# Substitutions in a nanobody against ribonuclease P protein component

The target is the ribonuclease P protein component from a Gammaproteobacteria bacterium.

Target sequence: MAFEASAIAIQKQLNQSFPLSHRLAHSYEFDAVFDNNEARISSASLLLLAKQNTRGFNRLGMIVSKKSIPGSVQRSKVKRRIRETFRKIAPEHELGWDIVVLTRPKLNAEVDLTGHLQNSFTSLAEKLR

Starting nanobody, numbered sequentially along the chain: QVQLQESGGGLVQAGGSLRLSCAASGRIDDILFMGWFRQAPGKEREFVAAILWDPFFTKYVDSVKGRFTISRDNSKNTVYLEMNSLKPEDTAVYYCGAPDIDNVKMSSPEGMAYWGQGTQVTVSS

This is the structural model for those sequences.
């Protein structure tokens, strides 16, 4: 009994960090944002696009280029930074936005990616108000 | 700054197959996706298919799903359109297109900054 309750609690904790329902998973979901985005933030290293959804919470899609970031470990680090920044800057409870983050081919992994992400997500949040 | 060149068009019987190629050159590092469009006589250019360079992601107009396949050759900066089960209504000039760095609208001709010269596909009944 106690072990089952503990295992359930741990699994719930892991599932709530970035649940699958908060991810864009299918090509048609990315298509919708590409074709119908309502806000765009563009910089030398990043492109952010946002389209309103009907879910009542934000979702994140990530496109991290192998050409600009060829190492799989480095791509995983980039994806983790994007997710962390997304969680910190998530908008108000009544807003639901599908957000796509694209790394541009000129992305330099030695640059302060976290700072660039924070700036880009902050700018996006201001446009979405 | 980006040059696109289509090839592979021709005359084919209904039910036949063709493979189109689009070779990209120039400043292609900034290009996120490439697409195929077509224009029949007297009509506007319409979307056919698109593919992202990385990661792999494809989109098709409904009328070609299951018949056409878009693909790429990573080593040659070339995008292909494999066209099977061709119909007379597929007759058109086929263009490949690429967006400017800030445009990501894959299915809109207005979003393309670069076009090839086109290759004629004619499907006879």
């Amino acid at each position: 009994m106690a072990f089952e309750a503990s295992a359930i609690a741990i699994q719930k904790q892991l599932n709530q960090s970035f649940p699958l329902s908060h991810r864009l998973a299918h090509s048609y979901e990315f298509d919708a944002v590409f074709d119908n985005n309502e806000a765009r933030i563009s910089s030398a290293s990043l492109l952010l696009l946002a389209k309103q959804n009907t879910r009542g919470f934000n979702r994140l899609g990530m496109i991290v280029s192998k050409k600009s970031i060829p190492g799989s470990v480095q791509r995983s680090k980039v994806k983790r930074r994007i997710r962390e920044t997304f969680r910190k800057i998530a908008p108000e409870h009544e807003l639901g936005w599908d957000i796509v983050v694209l790394t541009r081919p000129k992305l330099n992994a030695e640059v302060d990616l976290t700072g660039h992400l924070q700036n880009s997500f902050t700018s996006l949040a201001e446009k979405l108000r | 700054q980006v040059q696109l060149q289509e090839s592979g068009g021709g005359l084919v019987q209904a039910g036949g197959s063709l493979r189109l190629s689009c070779a990209a050159s120039g400043r292609i590092d900034d290009i996120l996706f490439m697409g195929w469009f077509r224009q029949a006589p007297g009509k506007e250019r319409e979307f056919v298919a698109a593919i992202l360079w990385d990661p792999f992601f494809t989109k098709y107009v409904d009328s070609v799903k299951g018949r056409f396949t878009i693909s790429r050759d990573n080593s040659k900066n070339t995008v292909y359109l494999e066209m099977n089960s061709l119909k007379p209504e597929d007759t058109a000039v086929y263009y490949c297109g690429a967006p400017d760095i800030d445009n990501v609208k894959m299915s809109s001709p207005e979003g393309m900054a670069y076009w090839g010269q086109g290759t004629q596909v004619t499907v006879s009944s």

All structures and binding outcomes here are computed predictions, not measurements.

## Tyrosine in place of Leu52, serine in place of Val104

If we give the binder tyrosine in place of Leu52 and serine in place of Val104, we see looser predicted binding. In the starting design, our first reference, Leu52 rests against target Phe34 and Ile63, and Val104 against target Phe34 and Leu49. The variant cannot be placed reliably. Either substitution could disturb this hydrophobic packing, and neither is kept.

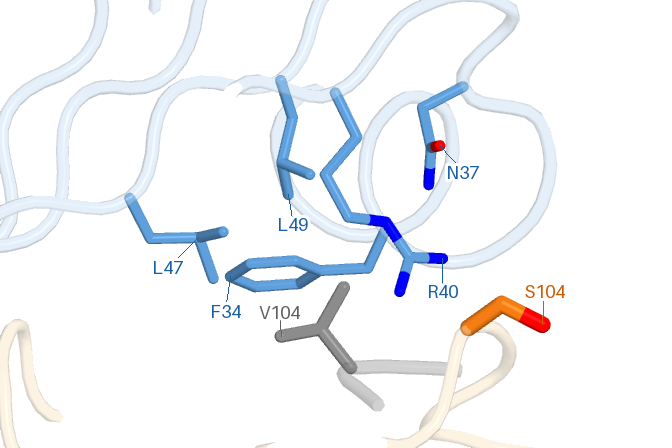
Serine (orange) in place of Val104 (gray), with the variant laid onto the reference pose beside target Phe34, Leu47 and Leu49 (blue). Here and below, any dashes link polar atoms that lie close in one sampled model; the text goes by what most predictions agree on, which may be fewer bonds.

## Tryptophan in place of Val104

Tryptophan in place of Val104 produces modelled binding about equivalent to the reference's. The larger ring keeps valine's contacts with target Phe34 and Leu49 and also reaches Leu47 and Leu102, while the backbone hydrogen-bonds to target Asn37. The site appears to tolerate bulk without rewarding it, and valine stays.

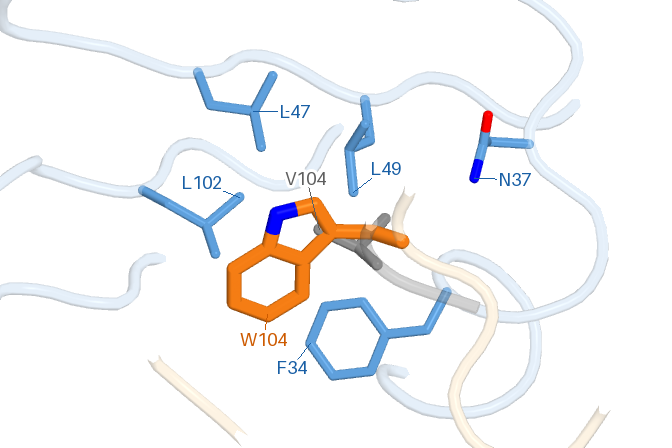
Tryptophan in place of Val104, with target Phe34, Asn37, Leu47, Leu49 and Leu102.

## Leucine in place of Met106

The variant with leucine in place of Met106 is predicted to bind better and becomes the reference. Like methionine, leucine lies against target Phe34 and makes a backbone hydrogen bond to target Asp35.

The differences lie elsewhere. Binder Phe33 gains contact with target Phe34, binder Ile101 meets target Leu47, and binder Asp54 hydrogen-bonds to target Ser65. Meanwhile, binder Leu52 and Val104 leave target Phe34, and binder Asp102 loses its salt bridge to target Arg104. The branched side chain may help the loops settle differently.

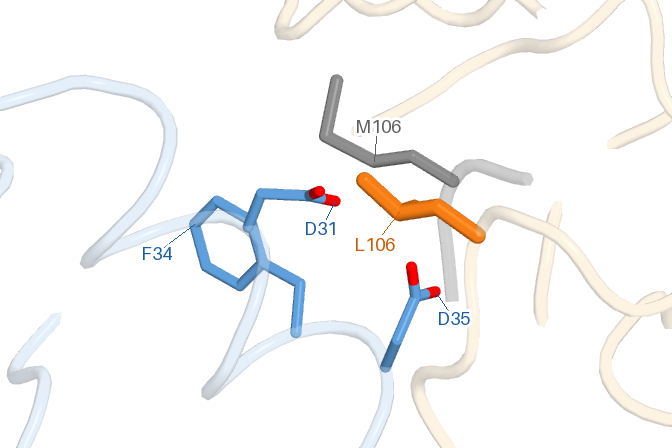
Leucine in place of Met106, with target Asp31, Phe34 and Asp35.

## Tyrosine in place of Asp54

With tyrosine in place of Asp54, the complex shows impaired predicted binding. Aspartate hydrogen-bonds to target Ser65 and the backbone of Lys67, whereas tyrosine only leans on Ser65 and Lys66. Binder Ile101 also loses target Leu47. Packing seems a poor exchange for hydrogen bonds at this loop, so Asp54 stays.

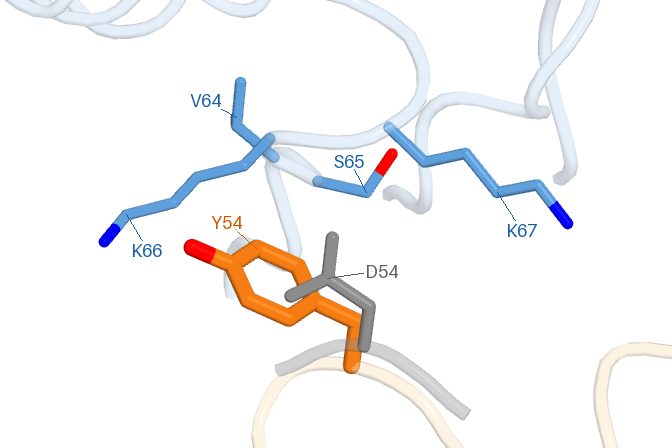
Tyrosine in place of Asp54, with target Val64, Ser65, Lys66 and Lys67.

## Glutamate in place of Asp54, leucine in place of Phe57

Glutamate in place of Asp54, paired with leucine in place of Phe57, underperforms the reference in the predictions. Glutamate keeps the charge and touches target Ser65, but loses aspartate's hydrogen bonds, perhaps because it is too long. Leucine meets target Ser27 and Phe30, where phenylalanine met Phe34. Either change could be responsible, and both are dropped.

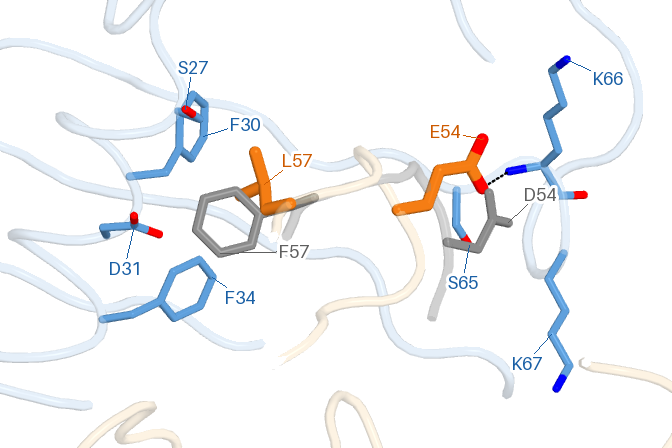
Glutamate in place of Asp54 and leucine in place of Phe57, with target Ser27, Phe30, Phe34 and Ser65.

## Glycine in place of Leu52, leucine in place of Asp102

If we introduce glycine in place of Leu52 and leucine in place of Asp102, we see far looser predicted binding. In the reference, Leu52 covers target Ile63 and the backbone of Asp102 hydrogen-bonds to target Arg40. No dependable arrangement emerges for the variant, which is discarded. Removing a hydrophobic side chain could be costly, as could removing an acid near an arginine.

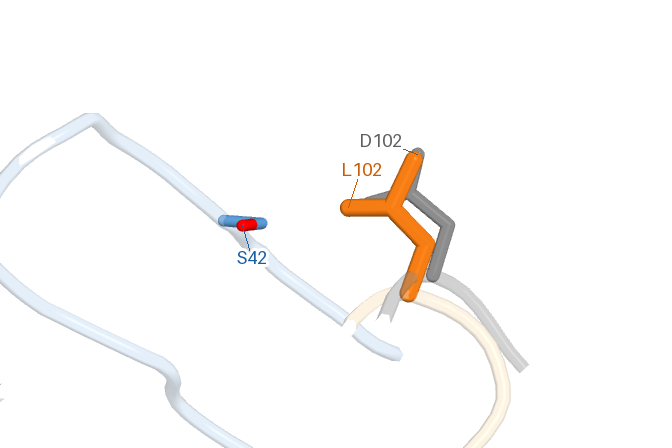
Leucine in place of Asp102, with target Ser42.

## Valine in place of Leu32, arginine in place of Lys105

Valine in place of Leu32 with arginine in place of Lys105 produces much looser modelled binding than the reference. Leu32 ordinarily touches target Leu47, while Lys105 only grazes target Phe34 and Asp35. The variant's position is uncertain, so contacts cannot explain why two conservative substitutions cost so much. The reference stands.

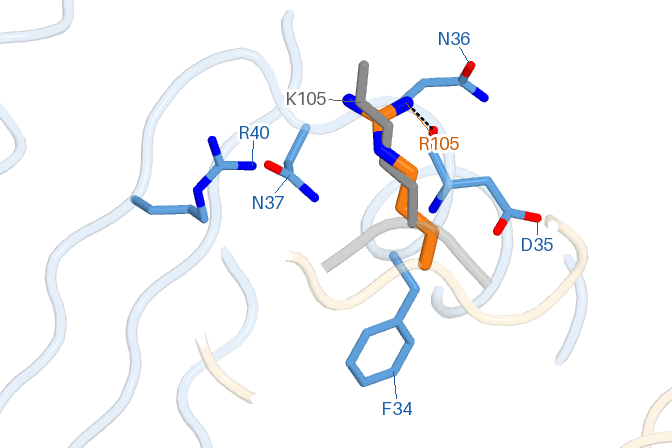
Arginine in place of Lys105, with target Phe34, Asp35, Asn37 and Arg40.

## Asparagine in place of Asp54

The variant with asparagine in place of Asp54 is predicted to bind far worse and is set aside. It has no reliable pose, leaving the fate of the hydrogen bonds to target Ser65 and Lys67 unknown. Asparagine is nearly aspartate's size but neutral, which suggests that negative charge matters beside target Lys66 and Lys67.

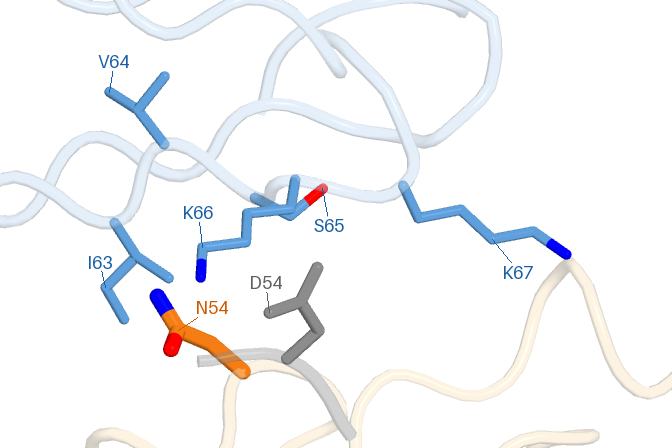
Asparagine in place of Asp54, with target Ile63 through Lys67.

## Tyrosine in place of Asp54, alanine in place of Ile101

With tyrosine in place of Asp54 and alanine in place of Ile101, the complex shows severely impaired predicted binding. The variant cannot be positioned with confidence and is dropped. Tyrosine alone costs less on this same reference, so alanine probably adds to the loss, perhaps by removing isoleucine's contact with target Leu47.

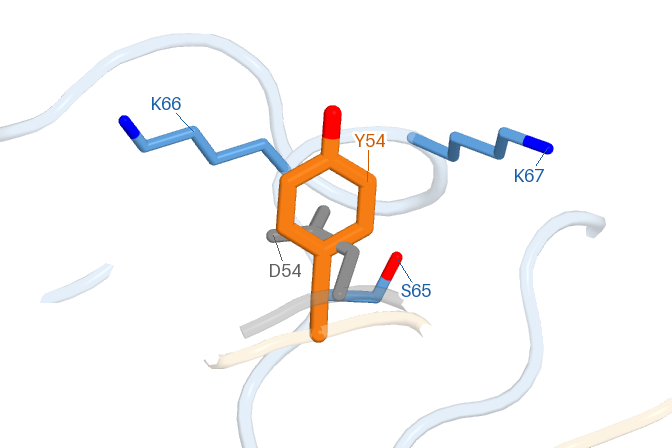
Tyrosine in place of Asp54, with the variant laid onto the reference pose beside target Ser65, Lys66 and Lys67.

## Isoleucine in place of both Phe33 and Phe57

Isoleucine in place of both Phe33 and Phe57 is computed to underperform the reference. Binder position 33 gives up target Phe34 and Leu102 and finds no steady partner, while position 57 moves from target Phe34 to Phe30. Binder Asp54 also loses its bond to the target Lys67 backbone. These losses may outweigh new contacts at binder Val104 and Lys105, and the pair is not kept.

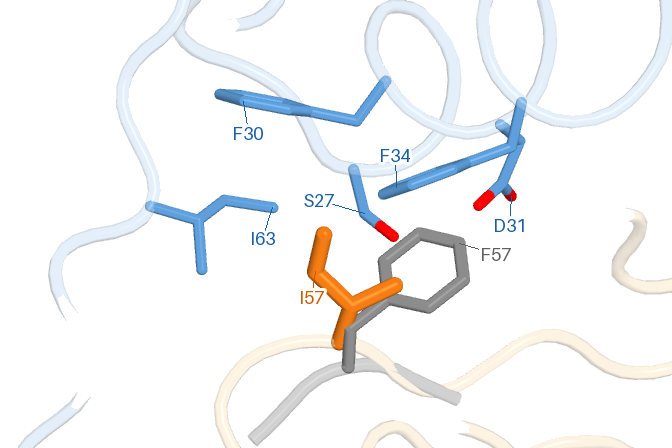
Isoleucine in place of Phe57, with target Ser27, Phe30, Asp31 and Phe34.

## Glycine in place of Asp54, glutamate in place of Leu106

If we introduce glycine in place of Asp54 and glutamate in place of Leu106, we see far looser predicted binding, and the reference stays. Without a trustworthy pose, we can only infer why. Glycine has no side chain to bond with the target's Ser65 loop, and glutamate would put negative charge against target Phe34, near the acidic Asp35.

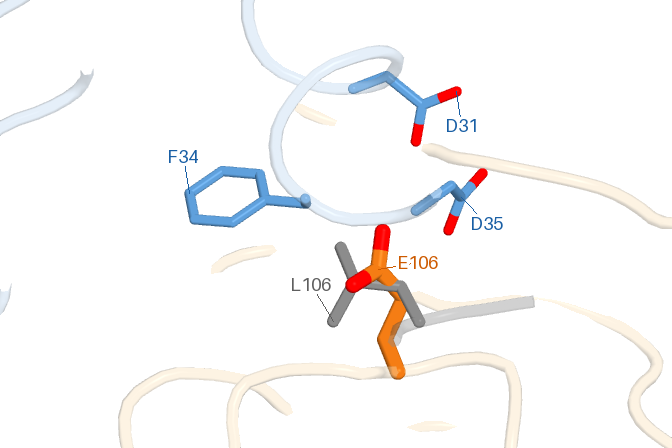
Glutamate in place of Leu106, with target Asp31, Phe34 and Asp35.

## Tyrosine in place of Phe33, leucine in place of Phe57

Tyrosine in place of Phe33 with leucine in place of Phe57 produces looser computed binding than the reference. Both original rings touch target Phe34, and Phe33 also reaches target Leu102. An added hydroxyl or a lost ring might upset this cluster, but the variant's placement is too uncertain to tell. Neither substitution is retained.

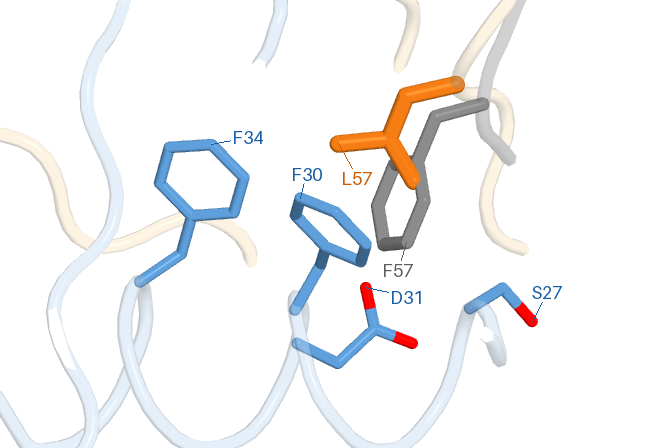
Leucine in place of Phe57, with target Ser27, Phe30, Asp31 and Phe34.

## Histidine in place of Phe57, glutamate in place of Asp102

The variant with histidine in place of Phe57 and glutamate in place of Asp102 is predicted to bind better and becomes the reference. Where phenylalanine rested on target Phe34, histidine sits against Ser27 and hydrogen-bonds to Asp31. Glutamate preserves the backbone hydrogen bond to target Arg40. A polar ring plausibly suits this part of the target helix, though neither substitution is tested alone.

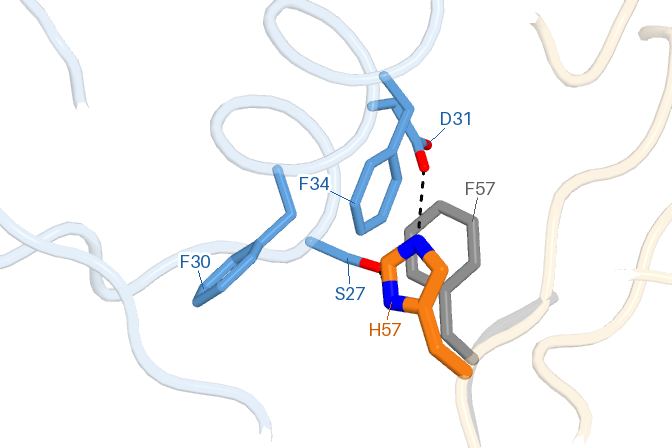
Histidine in place of Phe57, with target Ser27, Phe30, Asp31 and Phe34.

## Arginine in place of Lys105, isoleucine in place of Leu106

With arginine in place of Lys105 and isoleucine in place of Leu106, the complex shows improved predicted binding, and both enter the reference. Lysine only brushed the target, but arginine lies along target Asp35 and hydrogen-bonds to Asn37 and to the backbones of both. Isoleucine keeps leucine's contact with target Phe34 and its backbone bond to Asp35.

Arginine's extra hydrogen-bond donors offer a possible explanation, but the gain belongs to the pair. The earlier loss with Arg105 may reflect its partner, Val32, or the different background.

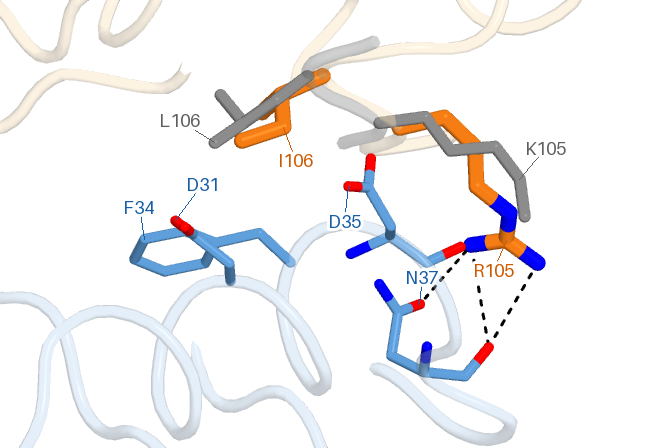
Arginine in place of Lys105 and isoleucine in place of Leu106, with target Phe34, Asp35 and Asn37.

## Tyrosine in place of Asp54, alanine in place of Ile101, revisited

Tyrosine in place of Asp54 with alanine in place of Ile101 falls far below the updated reference in predicted binding. Tyrosine touches target Lys67 and Pro105 but forfeits the hydrogen bonds to Ser65 and the Lys66 and Lys67 backbones. Alanine loses isoleucine's hold on target Leu47 and Arg104. Binder Phe33 also leaves target Phe34 and Leu102, suggesting a wider disturbance. The pair is dropped.

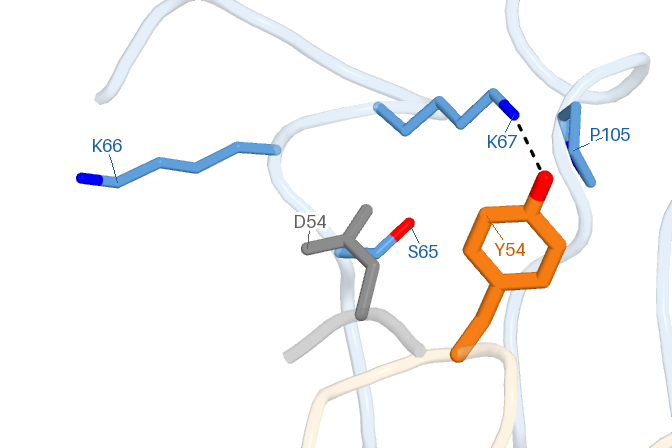
Tyrosine in place of Asp54, with target Ser65, Lys66, Lys67 and Pro105.

## Tyrosine in place of Asp54, revisited

If we introduce only tyrosine in place of Asp54, we see far looser predicted binding than the reference. Contact with target Lys67 replaces aspartate's whole hydrogen-bond network, and binder Phe33 loses target Leu102. Tyrosine is thus enough for a large computed loss on this background, and aspartate remains.

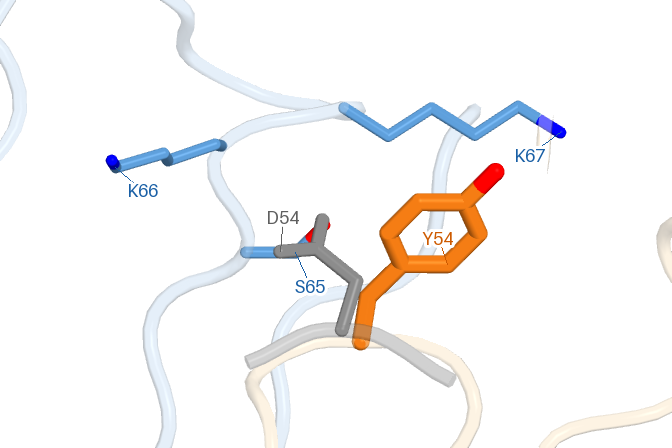
Tyrosine in place of Asp54, with target Ser65, Lys66 and Lys67.

## Alanine in place of Ile101

Alanine in place of Ile101 produces looser modelled binding than the reference. Packing against target Leu47 and Arg104 gives way to a backbone hydrogen bond to Arg104. Binder Asp30 loses its salt bridge to that arginine, and binder Arg105 loses some contact with target Asp35 and Asn37. Isoleucine's bulk may steady these other interactions, and it stays.

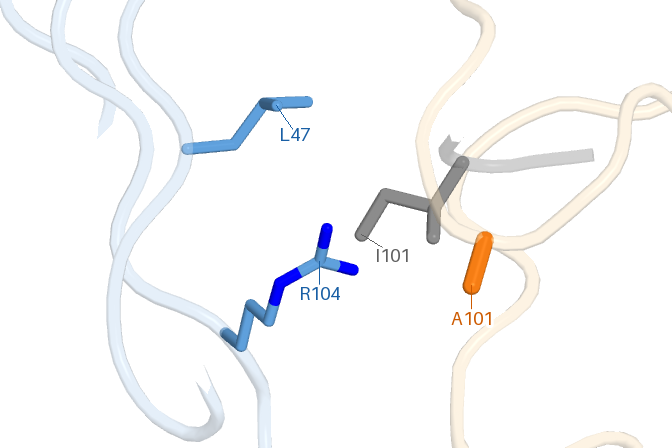
Alanine in place of Ile101, with target Leu47 and Arg104.

## The resulting design and what the target favors

The best design carries His57, Glu102, Arg105 and Ile106. It is predicted to bind far better than the starting nanobody, and its interface is modelled with confidence.

Final sequence: QVQLQESGGGLVQAGGSLRLSCAASGRIDDILFMGWFRQAPGKEREFVAAILWDPFHTKYVDSVKGRFTISRDNSKNTVYLEMNSLKPEDTAVYYCGAPDIENVRISSPEGMAYWGQGTQVTVSS

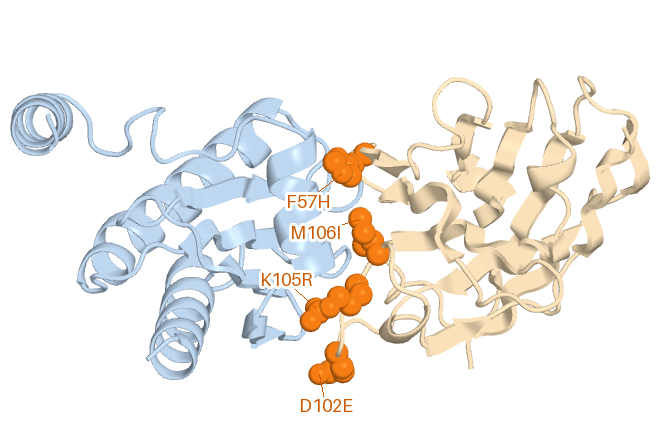
The whole final complex, with the target pale blue, the binder pale orange and the side chains that differ from the start as orange spheres.

Most clearly, the predictions favor a short acidic side chain at binder position 54, where aspartate hydrogen-bonds to the target loop from Ser65 to Lys67. Tyrosine and asparagine each weaken predicted binding alone, as do the pairs containing glutamate or glycine there.

They also favor hydrophobic cover for target Phe34 and the strand residues Leu47, Leu49, Ile63 and Leu102. Binder Phe33, Leu52, Pro55, Ile101, Val104 and Ile106 supply it. Avoid shrinking Ile101, and be wary of small or polar replacements at the other sites, although that evidence comes from paired substitutions and Pro55 is untested. Extra bulk at position 104 brings no predicted gain.

Around this patch, the predictions favor polar partners: binder His57 for target Ser27 and Asp31, binder Lys59 and Ser107 for target Asp35, and binder Arg105 for target Asp35 and Asn37. Binder position 102 stays acidic, with its backbone bonded to target Arg40. Every variant with leucine or isoleucine at position 57 fares worse, always alongside another substitution. His57 with Glu102, and Arg105 with Ile106, are supported as pairs and are best carried forward together.